Interviewer: The target is a KTSC domain-containing protein from unclassified Caudoviricetes: MSTSTHTTFVTNTTDGATHTRSSKSRDYVAALQVTNSRDVMFPYSWHMTREAALKAITGESARYGFRNPRVLEVTAYPYSSPEAKAARATEKAELAARTGK

The starting nanobody, numbered sequentially along its chain, is: QVQLQESGGGLVQAGGSLRLSCAASGRTSGINVMGWFRQAPGKEREFVAAISWLYGFTNYADSVKGRFTISRDNAKNTVYLQMNSLKPEDTAVYYCAAIERVNGDYFQTYWGQGTQVTVSS

The predicted pose of the binder on its target:
Amino acid sequence: MSTSTHTTFVTNTTDGATHTRSSKSRDYVAALQVTNSRDVMFPYSWHMTREAALKAITGESARYGFRNPRVLEVTAYPYSSPEAKAARATEKAELAARTGK
Amino acid sequence: QVQLQESGGGLVQAGGSLRLSCAASGRTSGINVMGWFRQAPGKEREFVAAISWLYGFTNYADSVKGRFTISRDNAKNTVYLQMNSLKPEDTAVYYCAAIERVNGDYFQTYWGQGTQVTVSS
């Protein structure tokens, strides 16, 4: 028996930008947003429980100087769905425009 | 377990440059962030620079902005710190650090042994 669930998880940072993460084994429900020294918002980490995301606020992002941590909601789509494909394409285009700042 | 090996430290005159490297080995598939910290004698360890592994976004301490650049080579699991316009105040032991996801949603921090950077007047 073989079971394989390939899922794209999608969130939006508070500036509206699209971020994705795909997995065959993990079921993400939350992401931790941080802000870097150039005021770019991004998902610092993805979590399978909201509790783990909240726990990550207190130490890890602050240790590396990232600011303004916020837990984001995550939406799941099947990997090959139109929603997943669109989200991945949007993320790629947005990231290319912002890389290096 | 992740092992971190720093290199590139040394003695340099003020105004000079050095490039530090940190190679990660072992179980590296869960690395989330890598970065550099430093500790001068009699001071607490302080953040220098970090790079998010998946997204490539960087973060810098105010004291090094414009002079230091962090970068990565994903194929080699290596991060670099290019340090330009060095000042005596930059003298410290520089530590590579990594945060890795282990066992589902658990994170663990790993540290290198450190490499000495000495900036003379």

Designer: Every structure and binding outcome here is a computed prediction, not a measurement.

Interviewer: What do I99L and Q108V together do to predicted binding?

Designer: It becomes much weaker. In the binder's CDR3, I99 rests against the target's helical E60 and Y64, while Q108 has no steady contact. The candidate has no reliable pose, and neither swap can be singled out.

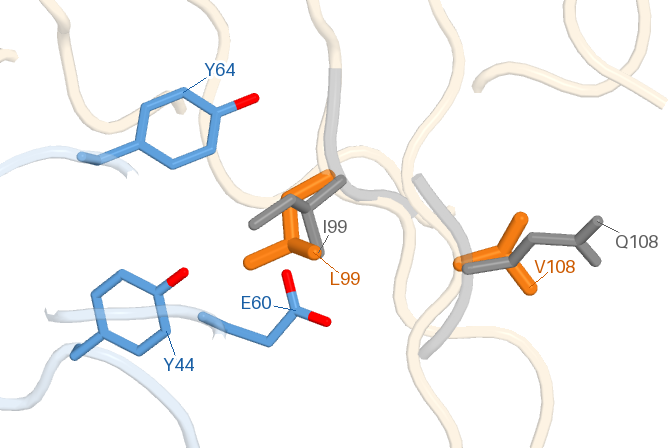
I99L and Q108V overlaid on the earlier pose near target Y44, E60 and Y64, with old side chains gray, new ones orange and target residues blue. Here and below, any dashes link polar atoms that lie close in one sampled model; the text counts only contacts that most of the models share.

Interviewer: How does D105N stack up against the starting design?

Designer: Far behind, with no dependable pose predicted. In CDR3, D105 hydrogen-bonds to target H47 and the backbone of M48 and T49. Asparagine is similar in size but neutral, so those bonds may need the carboxylate.

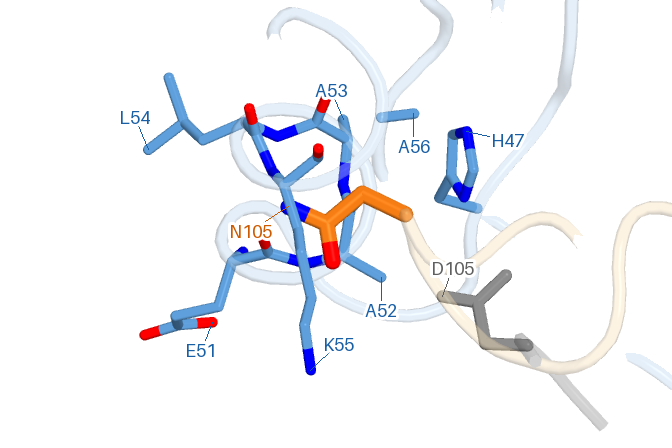
D105N overlaid on the earlier pose near target H47, E51 and A52.

Interviewer: Is the candidate with A50E and Y55T predicted to bind more strongly?

Designer: No, far more weakly, and its placement is uncertain. In CDR2, A50 touches target Y64 and F66, while Y55 meets target P43 and hydrogen-bonds to W46. Burying a charge or losing the tyrosine's reach could each be responsible.

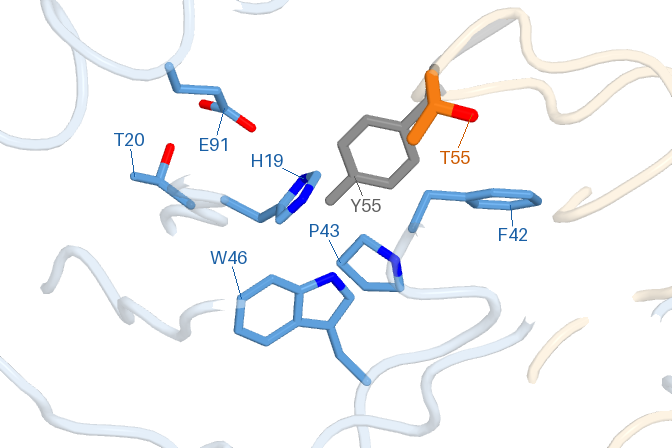
Y55T overlaid on the earlier pose near target F42, P43 and W46.

Interviewer: Which way does predicted affinity move with F57I and T109D?

Designer: Sharply upward, making this the working design. In CDR2, F57 lay against target V40, F42 and L95; isoleucine meets N36 and F42, and binder Y55 also gains F42. In CDR3, position 109 trades a hydrogen bond to target E60 for a salt bridge with R63. Either swap could contribute.

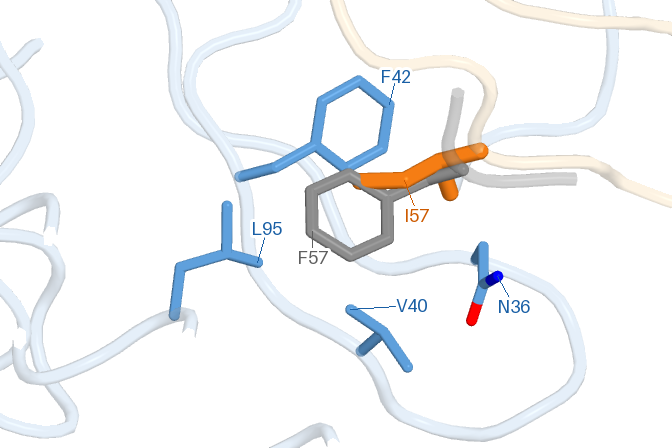
F57I beside target N36, V40, F42 and L95.

Interviewer: What consequence do V33I and R101D have?

Designer: Predicted binding weakens. In CDR1, position 33 keeps target Y64 but exchanges Y44 for F66. In CDR3, R101 sits near target R21 and R26, so an acid looks attractive. Yet aspartate only grazes R26 and loses the hydrogen bond to target W46's backbone, while binder D105 loses bonds to target H47 and M48.

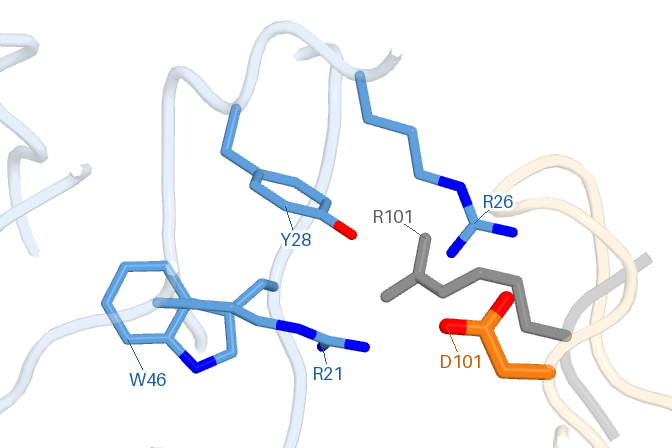
R101D beside target R21, R26 and W46.

Interviewer: How does R101W alone compare with the working design?

Designer: It is predicted to fall behind. Tryptophan leans on target H47, but the W46 bond goes, as do the same bonds from binder D105. I infer that arginine helps position this loop despite the nearby positive charges.

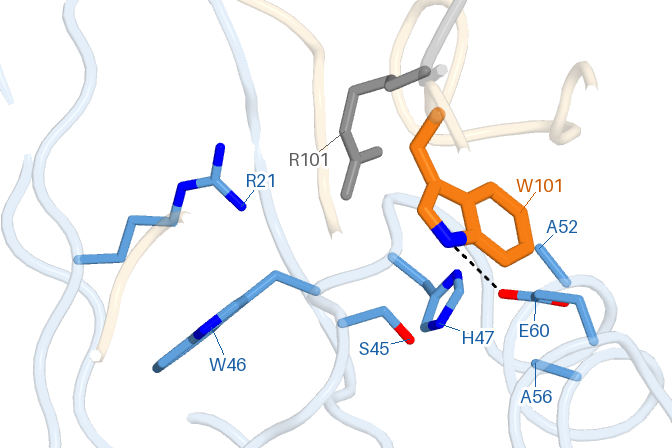
R101W beside target R21, W46 and H47.

Interviewer: Is D109A predicted to bind more strongly?

Designer: No, much more weakly, without a trustworthy pose. Alanine cannot form the salt bridge to target R63, which suggests that this pairing anchors the working design.

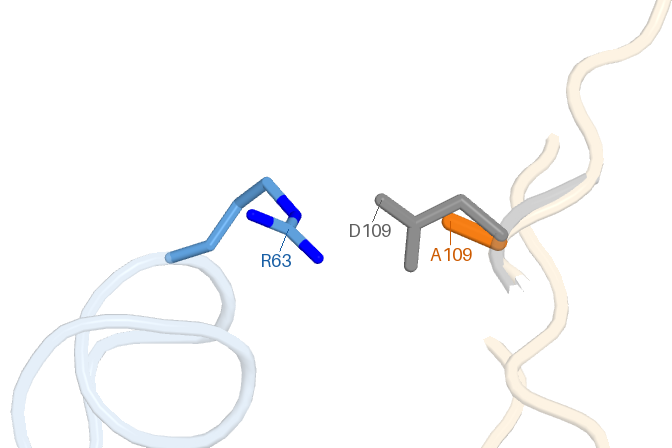
D109A overlaid on the earlier pose near target R63.

Interviewer: Where does predicted affinity go with N103S?

Designer: It stays about level. Neither side chain at this CDR3 position makes steady contact with the target, and the swap is not kept.

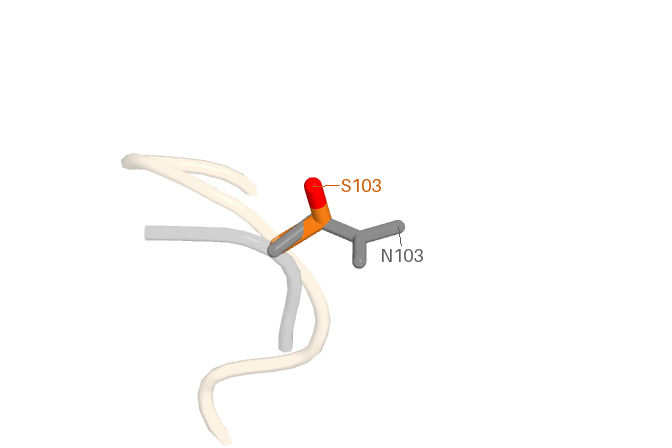
N103S, with no target residue close enough to be drawn.

Interviewer: What do T58I and D109H do?

Designer: Predicted binding becomes much weaker. Position 58 in CDR2 keeps its backbone hydrogen bond to target N36. Histidine touches and hydrogen-bonds to target Y64 but gives up the R63 salt bridge, a plausible cause given D109A. Contacts with target R21 and T49 also disappear.

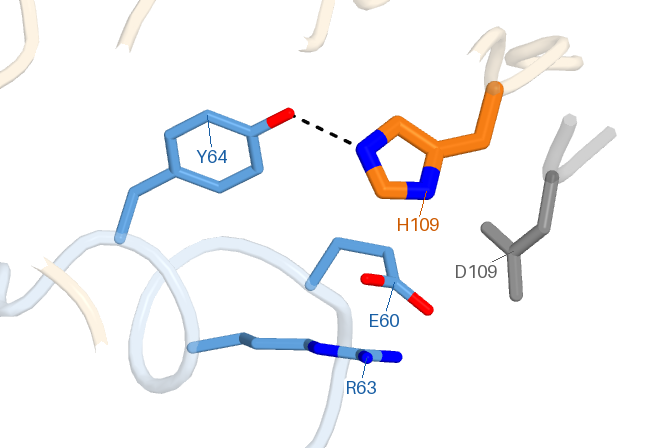
D109H beside target E60, R63 and Y64.

Interviewer: How does the candidate with N59I and R101V stack up?

Designer: Far behind in the prediction, with no settled pose. In CDR2, N59 hydrogen-bonds to target S37 and the backbone of S37, Y64 and G65. Isoleucine's side chain cannot do that, though losing binder R101 may also matter.

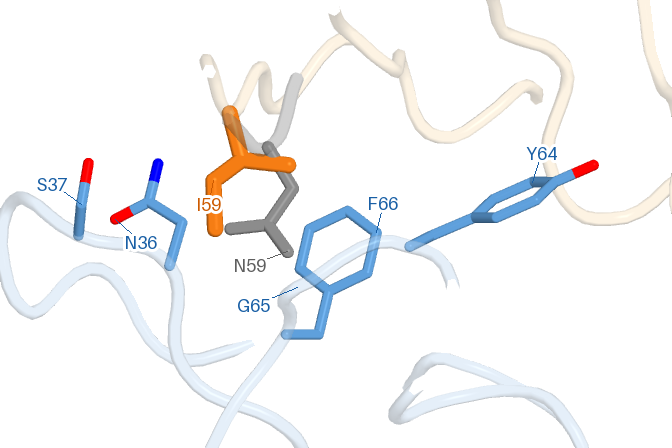
N59I beside target N36, S37, Y64, G65 and F66.

Interviewer: Is S52E expected to bind more strongly?

Designer: No, it appears comparable and is not kept. This CDR2 position touches target F42 either way. New contacts with target S45 and R26 may offset those lost with Y44 and T49.

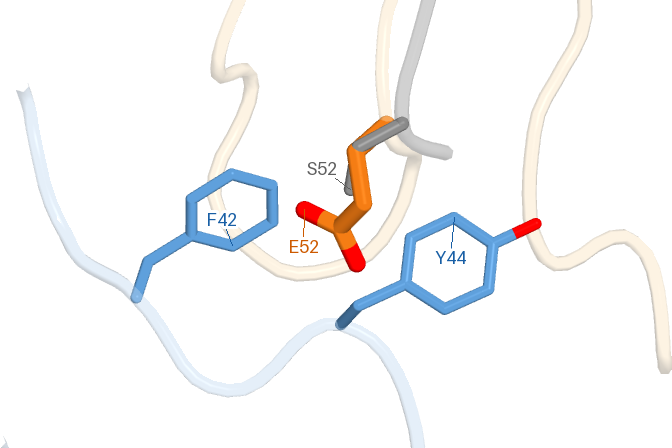
S52E beside target F42 and Y44.

Interviewer: Which direction does predicted affinity take with G104P and D105I?

Designer: Downward. In CDR3, proline sits against target M48, which glycine only brushed, but isoleucine holds none of the aspartate's contacts. Losing those hydrogen bonds probably costs more than the proline offers.

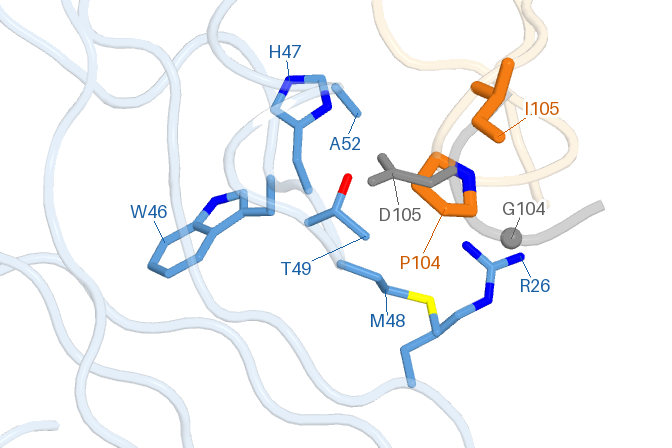
G104P and D105I beside target H47, M48, T49 and A52.

Interviewer: What follows from V33I with R101N?

Designer: Weaker predicted binding. Isoleucine keeps target Y44 and Y64 and adds F66, but asparagine only skims S45 and loses the W46 bond. Binder G104 gains a backbone bond to target H47 while binder D105 lets go of it, again suggesting that arginine supports the loop.

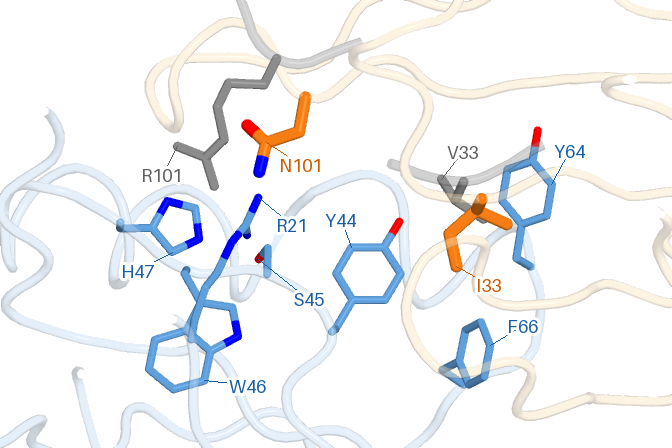
V33I and R101N beside target Y44, S45, W46, H47, Y64 and F66.

Interviewer: How does I99A compare with the working design?

Designer: It is predicted to come out ahead, and becomes the working design. Alanine keeps target E60 and releases Y64, which binder A97 now touches. Binder Y106 reaches target A52, and D105 gains a backbone bond to target H47. A smaller side chain seems to let CDR3 settle closer.

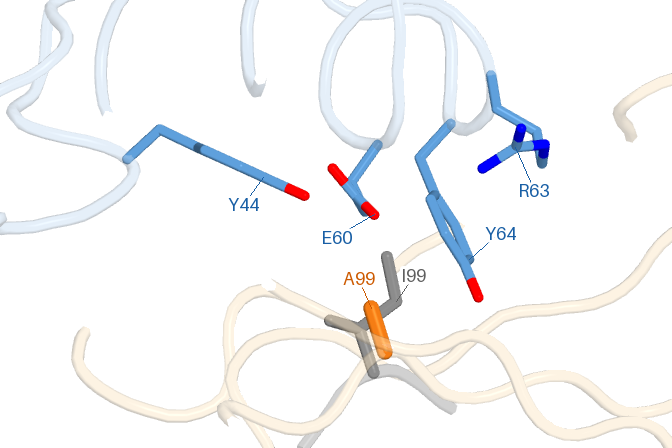
I99A beside target Y44, E60, R63 and Y64.

Interviewer: Do Y55S and D109V give stronger predicted binding?

Designer: No, far weaker, with no reliable placement. Serine lacks the ring that covers target F42 and P43 and reaches W46, while valine cannot pair with R63. Either loss might suffice.

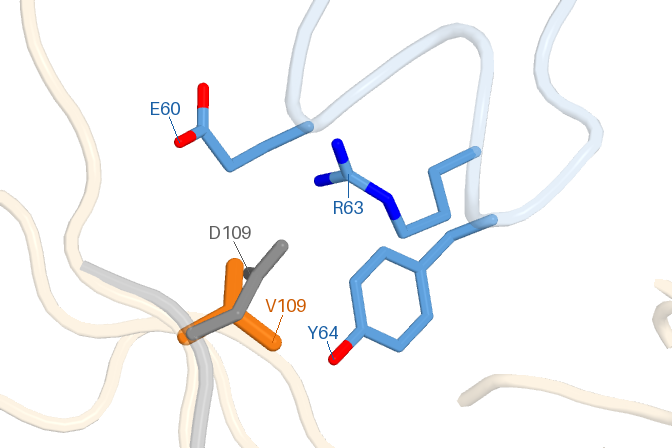
D109V overlaid on the earlier pose near target E60, R63 and Y64.

Interviewer: Which way does G35L move predicted affinity?

Designer: Steeply downward, leaving the pose uncertain. G35, at the end of CDR1, lies just within reach of target Y64. There may be no room for a leucine.

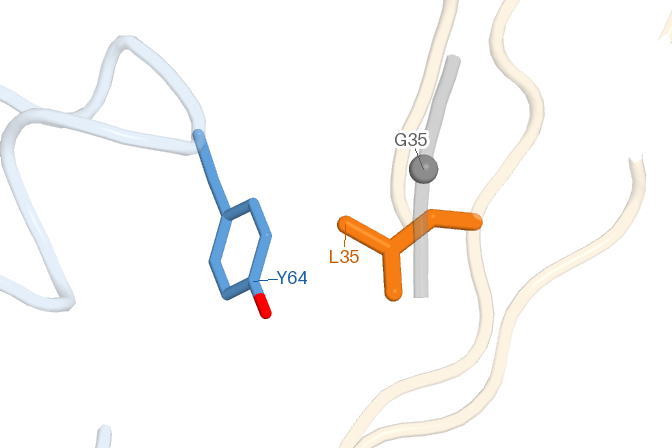
G35L beside target Y64.

Interviewer: What is the effect of Y55R and N59D?

Designer: Predicted binding is much weaker, with no dependable pose. Arginine replaces the ring against target F42 and P43. Aspartate, unlike asparagine, cannot donate side-chain hydrogen bonds to the target's backbone carbonyls. Both are plausible causes.

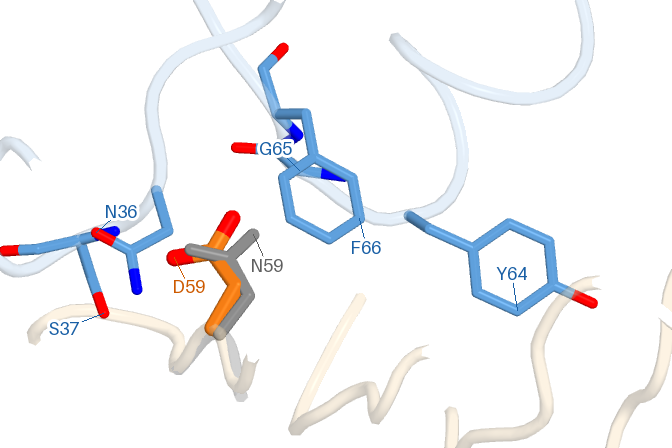
N59D overlaid on the earlier pose near target N36, S37, Y64, G65 and F66.

Interviewer: How does G35Y stack up?

Designer: Far behind, and no convincing pose is predicted. A ring might in principle stack on target Y64, but as with leucine, the likelier result is crowding.

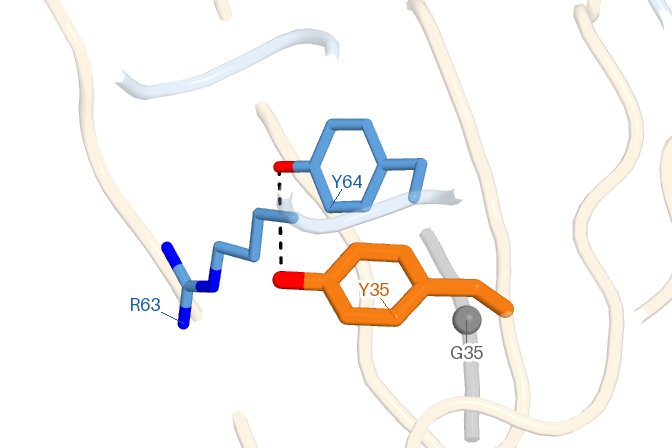
G35Y beside target R63 and Y64.

Interviewer: Are G35E and D109I predicted to strengthen binding?

Designer: No, they weaken it greatly, and the pose is unresolved. Glutamate adds bulk and charge near target Y64, and isoleucine removes the R63 salt bridge. Their shares cannot be separated.

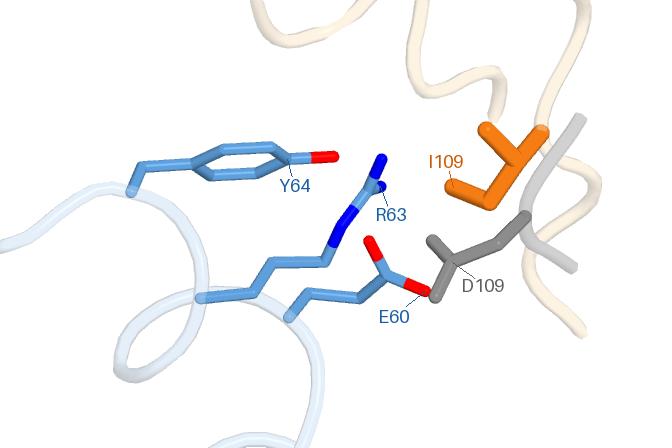
D109I beside target E60, R63 and Y64.

Interviewer: Which design comes out best overall?

Designer: The one carrying F57I, I99A and T109D, predicted to bind far better than the start: QVQLQESGGGLVQAGGSLRLSCAASGRTSGINVMGWFRQAPGKEREFVAAISWLYGITNYADSVKGRFTISRDNAKNTVYLQMNSLKPEDTAVYYCAAAERVNGDYFQDYWGQGTQVTVSS

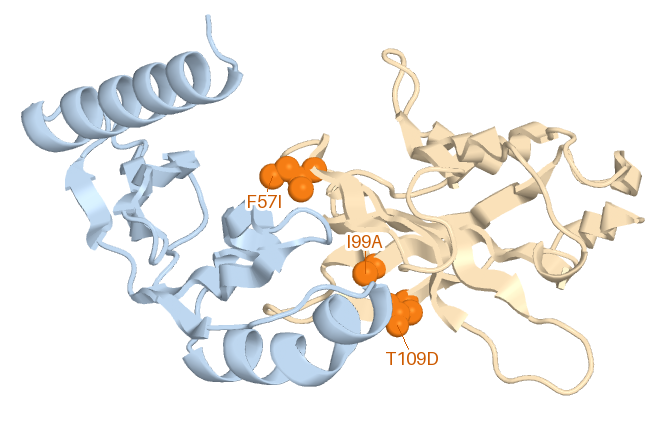
The final complex, with the target pale blue, the binder pale orange and side chains that differ from the start as orange spheres.

Interviewer: What does this target want from a binder?

Designer: The predictions favor an aspartate at binder 109 to pair with target R63, and another at 105 for the target's H47 to T49 stretch. They favor R101 bonding to target W46's backbone, despite the neighboring arginines.

In CDR2, they favor Y55 and I57 against target F42, with N59 bonding to the target's loops, although those positions were only changed alongside others. Around target Y64, which binder V33, F37, F47 and A50 enclose, they favor leaving space, with glycine at 35 and alanine at 99.

Binder positions 52 and 103 tolerate the swaps tried. The changes to avoid are adding bulk at 35, removing either aspartate, and replacing R101 just to relieve charge repulsion.